The starting design is a 73-residue minibinder of three helices, modelled against a mostly helical patch of the regulatory protein RecX from Gammaproteobacteria.

Target sequence: MSEGEEEESLDAFSTSDGFDEVQALARQIESRAVYLLGIREHGAKELKSKLLTKFPETPELLAECKELPGLVKSLIEDVLQRCQENNWQSDERYIEIGVRNWTAKGSGPIKIRQKLMQGSYREDLISQYLDWDDSEWLELARSVLLKKYGNTQKPDERNEQAKRMRFLQSRGFSPHLIWQAFD

Starting binder sequence: SLAPYVRSLVSDVRAENPKPISDEDRAEILAAALERVEEVIASSDPDDDPDAEEALERKVVAAVRRAILDVLQ

Co-folded model of the target and the binder:
Amino acid sequence: MSEGEEEESLDAFSTSDGFDEVQALARQIESRAVYLLGIREHGAKELKSKLLTKFPETPELLAECKELPGLVKSLIEDVLQRCQENNWQSDERYIEIGVRNWTAKGSGPIKIRQKLMQGSYREDLISQYLDWDDSEWLELARSVLLKKYGNTQKPDERNEQAKRMRFLQSRGFSPHLIWQAFD
Amino acid sequence: SLAPYVRSLVSDVRAENPKPISDEDRAEILAAALERVEEVIASSDPDDDPDAEEALERKVVAAVRRAILDVLQ
Repeated sequence: MSEGEEEESLDAFSTSDGFDEVQALARQIESRAVYLLGIREHGAKELKSKLLTKFPETPELLAECKELPGLVKSLIEDVLQRCQENNWQSDERYIEIGVRNWTAKGSGPIKIRQKLMQGSYREDLISQYLDWDDSEWLELARSVLLKKYGNTQKPDERNEQAKRMRFLQSRGFSPHLIWQAFD
Repeated sequence: SLAPYVRSLVSDVRAENPKPISDEDRAEILAAALERVEEVIASSDPDDDPDAEEALERKVVAAVRRAILDVLQ
């Protein structure tokens, strides 16, 4: 029975709850998120990944914060939710601007989907923003051919035809659209 | 707004040479740093390229350092 002993300052020190350390970490995570969102749009998947890389959860960090494993992931989720509530982060804007930027660079829908899925879990929105009429994708494919080769004519030689088809495929256009892109 | 990020970055840079400053100077530094950082970011075109993003962040740090020096000299 250990009753009656006065608590030492070490016990009071050991009962520090780490609140200030957790709050400082949360502010650091939010500051980084705001910077990343300030330089360009980020999908939630990309933002979370960058924050996890920047703020690795070490045993030393957990000890300083007096917390169990999972602290950093939990703080990142809180920061992300706040960024979304404040409209600082939006998967829809990330996807819309991404489609605009990559199509302006001559990328087709297969490549754009792959890129957007690296940054967002919202496959529904990605499909929505890539759901162009075939004629619009065809016009883009033709403009890419024109820029690269000076015309959209179907080459007479099979080797040159195959080369140009492989080029459009590398740009992310489907075989169906590629066949239609030649005059 | 970049204000929370710039505030944190100013604090980090000032820790390299911690001199006492007035509240007025602190506010002036934050305003000048925010303006410079926004100008650096607005004049950049970082694609989704890690090297370009890292180079941009270095320019942002330099802009904050410049703002501190200009106010405190």

The binder's Tyr5 and Glu57 rest against target Tyr35, and its Ile41, Glu53 and Leu56 against target Ile39. Around them, acidic binder residues form salt bridges with basic target residues: Asp47 with Lys105, Asp48 with Arg40, Glu53 with Arg40 and Lys50, and Glu57 with Arg32. Asp48 also lies near the like charge of target Glu46.

All structures and shifts in binding described here are computed predictions, unconfirmed by measurement. Each candidate is made from, and compared with, the parent sequence, meaning the best design so far.

The predicted binding outcome for Val60Phe is a large loss. Val60, in the binder's third helix, only grazes target Tyr35, and with phenylalanine there the binder has no reliable placement. The larger ring may not fit this arrangement of the interface, and the parent sequence stays as it is.

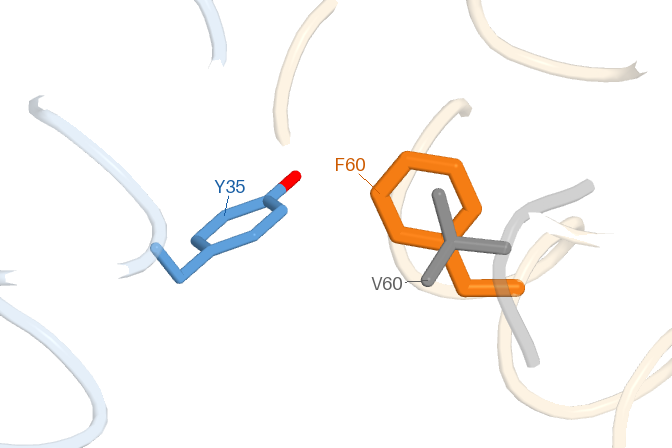
Val60Phe beside target Tyr35, with the old side chain in gray, the new one in orange and the target in blue. Throughout, dashed lines are the polar contacts of just the one model drawn; the text counts only contacts that most of the models share.

Glu54Asp appears, in the model, to improve binding. Glu54, in the third helix, has no lasting target contact, whereas the shorter aspartate forms salt bridges with target Arg32 and Lys54. The binder also shifts: its Leu2 meets target Gly38, Tyr5 meets Val34, and Asp48 pairs with Lys50. In exchange, binder Asp47 loses Lys105, and Glu53 loses Ile39 and Arg40. Since the charge is unchanged, the gain probably comes from geometry. Asp54 is carried forward.

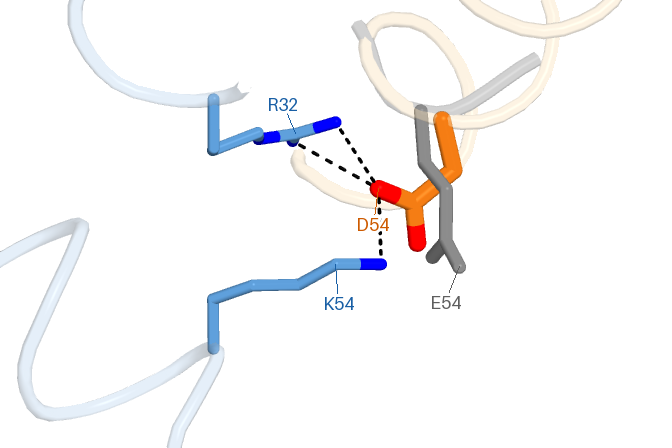
Glu54Asp with target Arg32 and Lys54, the old binder laid onto the new pose.

Judged against the parent sequence, the Ile41Tyr/Pro50Glu/Val60Phe candidate's predicted hold on the target is much firmer. In the second helix, Tyr41 keeps isoleucine's contact with target Ile39 and adds a hydrogen bond to that residue's backbone. In the third, Glu50 brushes target Arg32, Thr53 and Lys54, where proline had no stable contact. Phe60 lies against target Tyr35 and Ile39, covering nonpolar surface that valine hardly reached.

Val60Phe therefore depends on context. The earlier shift in pose or the accompanying changes may make room for it, but no single change can take the credit. All three enter the parent sequence.

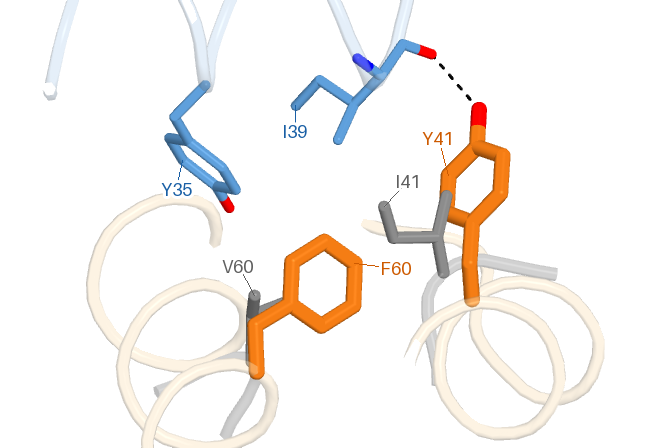
Ile41Tyr and Val60Phe with target Tyr35 and Ile39.

If Glu57His is built into this binder, the target is expected to find it a far looser partner. Glu57, in the third helix, pairs with target Arg32 and both rests on Tyr35 and makes a backbone hydrogen bond with it. The histidine candidate finds no dependable pose, plausibly because a mostly neutral ring cannot replace a carboxylate beside arginine. Glu57 stays.

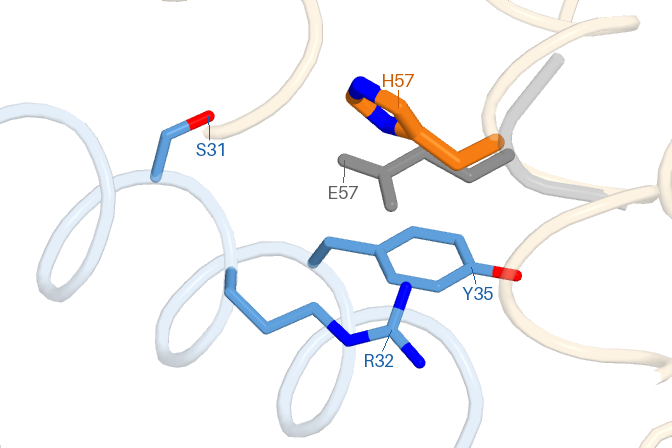
Glu57His laid onto the earlier design's pose, with target Ser31, Arg32 and Tyr35.

The prediction is that Ser1Met/Pro4Leu/Glu57Asp greatly weakens binding. In the parent sequence, the terminal Ser1 skims target Gly38, and Pro4, in the first helix, sits against target Trp88. Aspartate keeps the charge of Glu57 but may lack its reach to target Arg32 and Tyr35. With three changes and no trustworthy pose, the cause cannot be isolated, and none is kept.

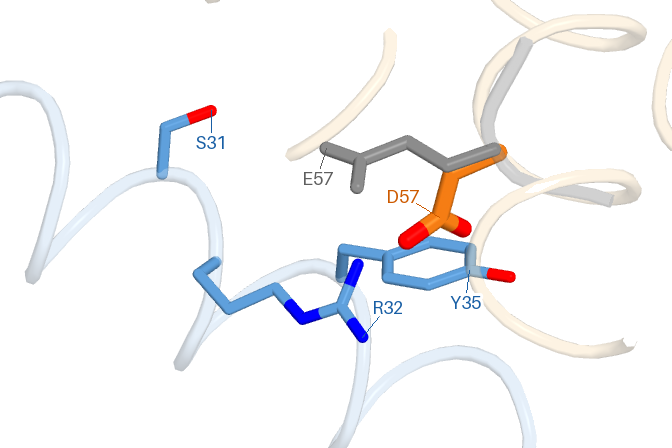
Glu57Asp laid onto the earlier design's pose, with target Ser31, Arg32 and Tyr35.

When the binder is modified through Leu56Phe, its computed affinity falls sharply. Leu56, in the third helix, now leans on target Tyr35, and its replacement leaves the binder without a clear docking position. Both residues are hydrophobic, so the likely problem is the ring's size or shape. Leucine remains.

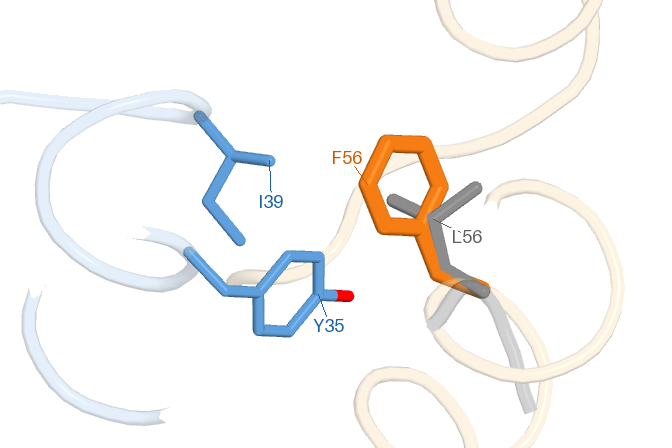
Leu56Phe laid onto the earlier design's pose, with target Tyr35 and Ile39.

For Ser8Leu, the predicted outcome is a large gain. Ser8, in the first helix, makes no persistent target contact. Leucine reaches target Arg27, Glu30, Ser31 and Val34, and one helical turn away, binder Asp12 gains a salt bridge with Arg27. Even charged residues have nonpolar stems, and leucine probably helps by burying these together with Val34. Leu8 joins the parent sequence.

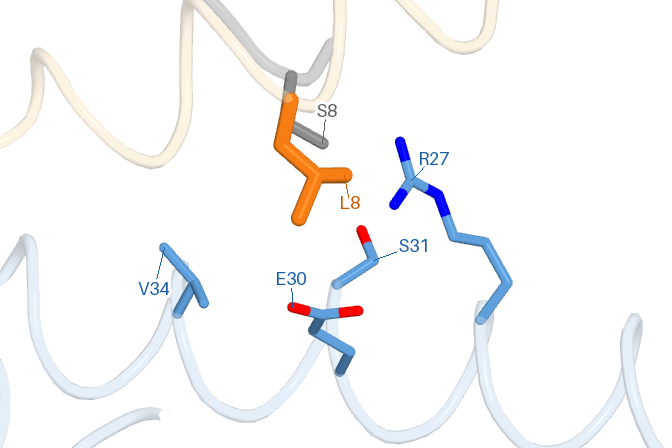
Ser8Leu with target Arg27, Glu30, Ser31 and Val34.

Asp12Glu appears to have essentially no effect on modelled binding. Asp12, in the first helix, lies against target Arg27 and pairs with its charge. The longer glutamate only brushes Arg27 and Ser31, and binder Leu8 loses Arg27 too. These contacts would suggest a loss, so they do not explain the result. Asp12 is retained.

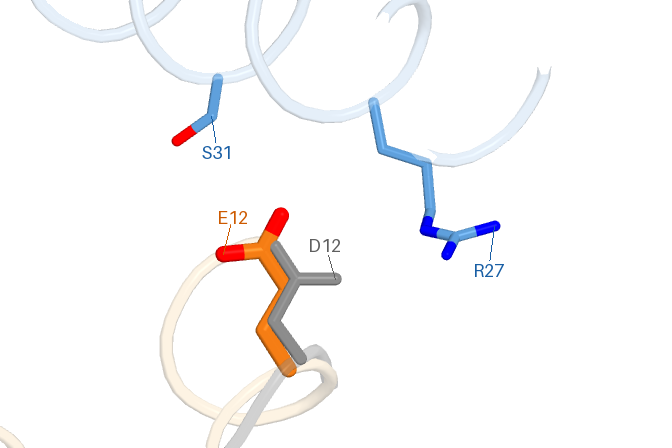
Asp12Glu with target Arg27 and Ser31.

Compared with the parent sequence, the Leu56Lys candidate's predicted hold is much looser. Lysine scarcely meets target Tyr35, where leucine sat closely. Elsewhere, binder Ser1 gains a backbone hydrogen bond with target Gly38, Leu2 meets Tyr35 and Tyr5 meets Ser31, but Leu8 loses Arg27, Glu30 and Ser31. Taken with Leu56Phe, this suggests that the position needs a nonpolar side chain of moderate size. The change is dropped.

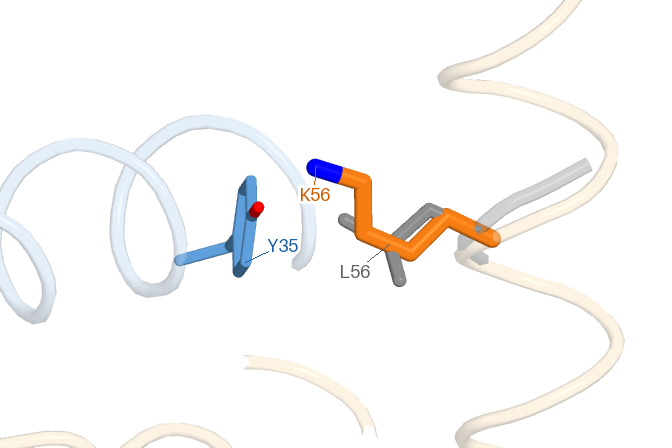
Leu56Lys with target Tyr35, the old binder laid onto the new pose.

With Ser1Val, the target is expected to find the binder a much looser partner. Serine lightly touches target Leu37 and Gly38. Valine makes a backbone-to-backbone hydrogen bond with Gly38, while binder Leu8 loses target Arg27. An added hydrogen bond need not improve the interface as a whole, and Ser1 stays.

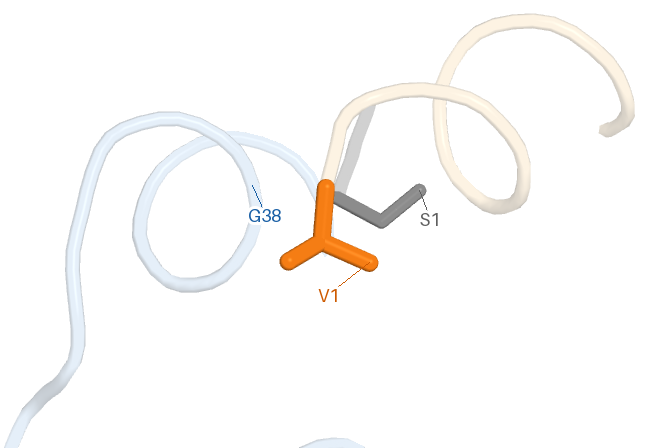
Ser1Val with target Gly38.

The expectation for Ser1Leu is that it weakens binding, though less severely than valine. Serine's light contacts again give way to the backbone bond with target Gly38, and binder Leu8 again parts from target Arg27. A larger terminal residue may unsettle the first helix. The parent sequence is unchanged.

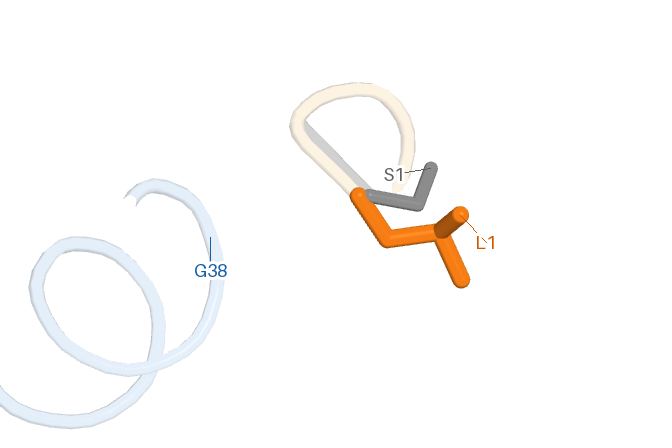
Ser1Leu with target Gly38.

Modified through Tyr5Thr/Asp48Ser/Phe60Leu, the binder shows a steep fall in predicted affinity. In the parent sequence, Tyr5 covers target Val34 and Tyr35, the loop residue Asp48 pairs with Arg40 and Lys50, and Phe60 covers Tyr35 and Ile39. The candidate cannot be placed with confidence. Losing two rings and a charge probably outweighs any relief of repulsion from target Glu46, though each change's share is unknown. None is carried forward.

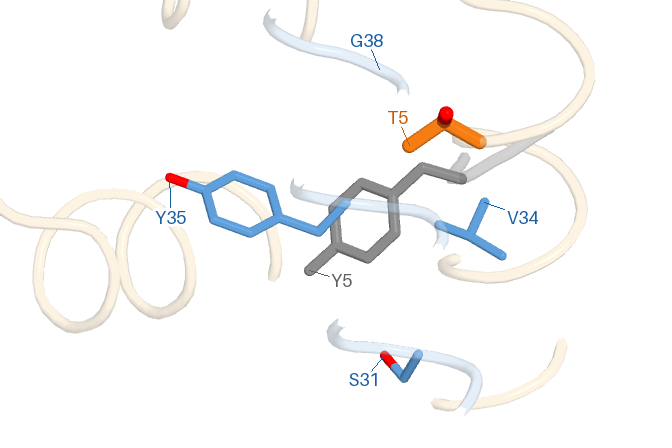
Tyr5Thr laid onto the earlier design's pose, with target Ser31, Val34, Tyr35 and Gly38.

The computed outcome for Glu35Ser is a wash. At this position in the binder's second helix, neither residue keeps contact with the target, which probably explains the indifference. The parent sequence keeps glutamate.

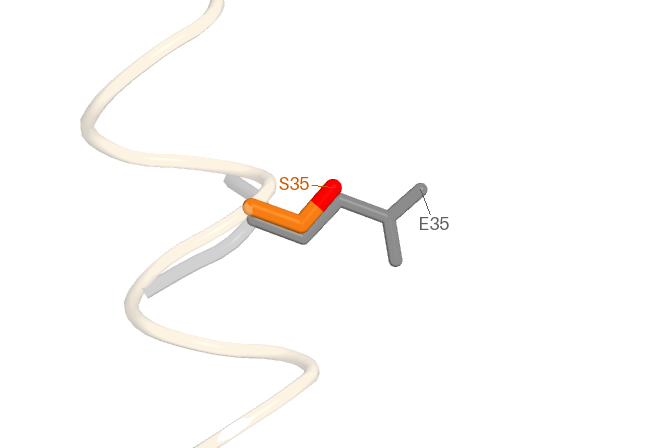
Glu35Ser, with no target residue close enough to be drawn.

Ser1Tyr appears to impair modelled binding. In place of serine's light contacts, tyrosine makes the backbone bond with target Gly38 and also rests on Trp88. As with valine and leucine, binder Leu8 loses target Arg27. That contact also vanishes in Asp12Glu at no evident cost, so it cannot fully explain these losses. Serine is kept.

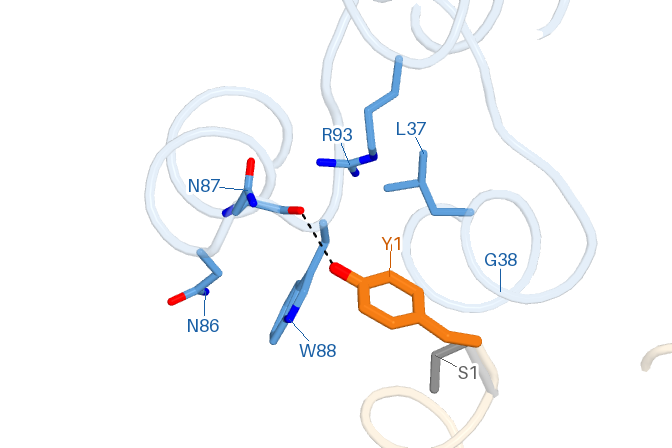
Ser1Tyr with target Leu37, Gly38, Asn86, Asn87, Trp88 and Arg93.

Against the parent sequence, the Tyr5Gly candidate's predicted hold is far looser. Glycine removes the ring that lies on target Val34 and Tyr35, and no convincing pose remains. Lost packing is a likely cause, and glycine's flexibility may also destabilize the first helix. Tyr5 stays.

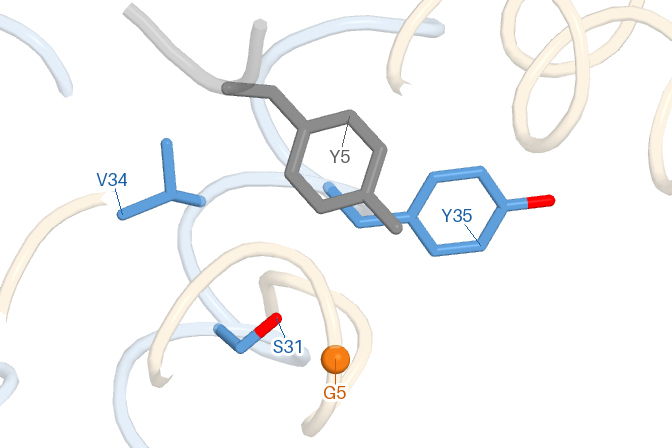
Tyr5Gly laid onto the earlier design's pose, with target Ser31, Val34 and Tyr35.

The best design overall carries Ser8Leu/Ile41Tyr/Pro50Glu/Glu54Asp/Val60Phe. It is predicted to bind far better than the starting design, and its interface is modelled with confidence.

Final binder sequence: SLAPYVRLLVSDVRAENPKPISDEDRAEILAAALERVEEVYASSDPDDDEDAEDALERKFVAAVRRAILDVLQ

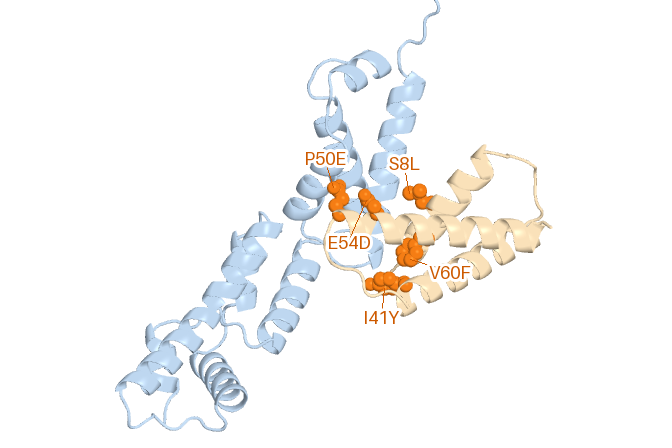
The whole final complex, with the target in pale blue, the binder in pale orange and the side chains that differ from the start as orange spheres.

The predictions favor a binder that covers target Val34, Tyr35 and Ile39 with closely fitted nonpolar surface: aromatic rings at binder positions 5 and 60, leucine at 56, and a tyrosine at 41 that also bonds to the target backbone. The support for Tyr41 and Phe60 comes from a combined change. Leucine at 8 extends this surface along the target helix toward Arg27, while Leu2 and Pro4 meet target Gly38 and Trp88.

Around that core, the predictions favor acidic side chains facing the target's arginines and lysines: Asp48 toward Arg40 and Lys50, Glu53 toward Lys50, Asp54 toward Arg32 and Lys54, and Glu57 toward Arg32. Length matters at 54, whereas either acid serves at 12. They disfavor phenylalanine or lysine at 56, histidine at 57, glycine at 5, and larger hydrophobic residues in place of Ser1.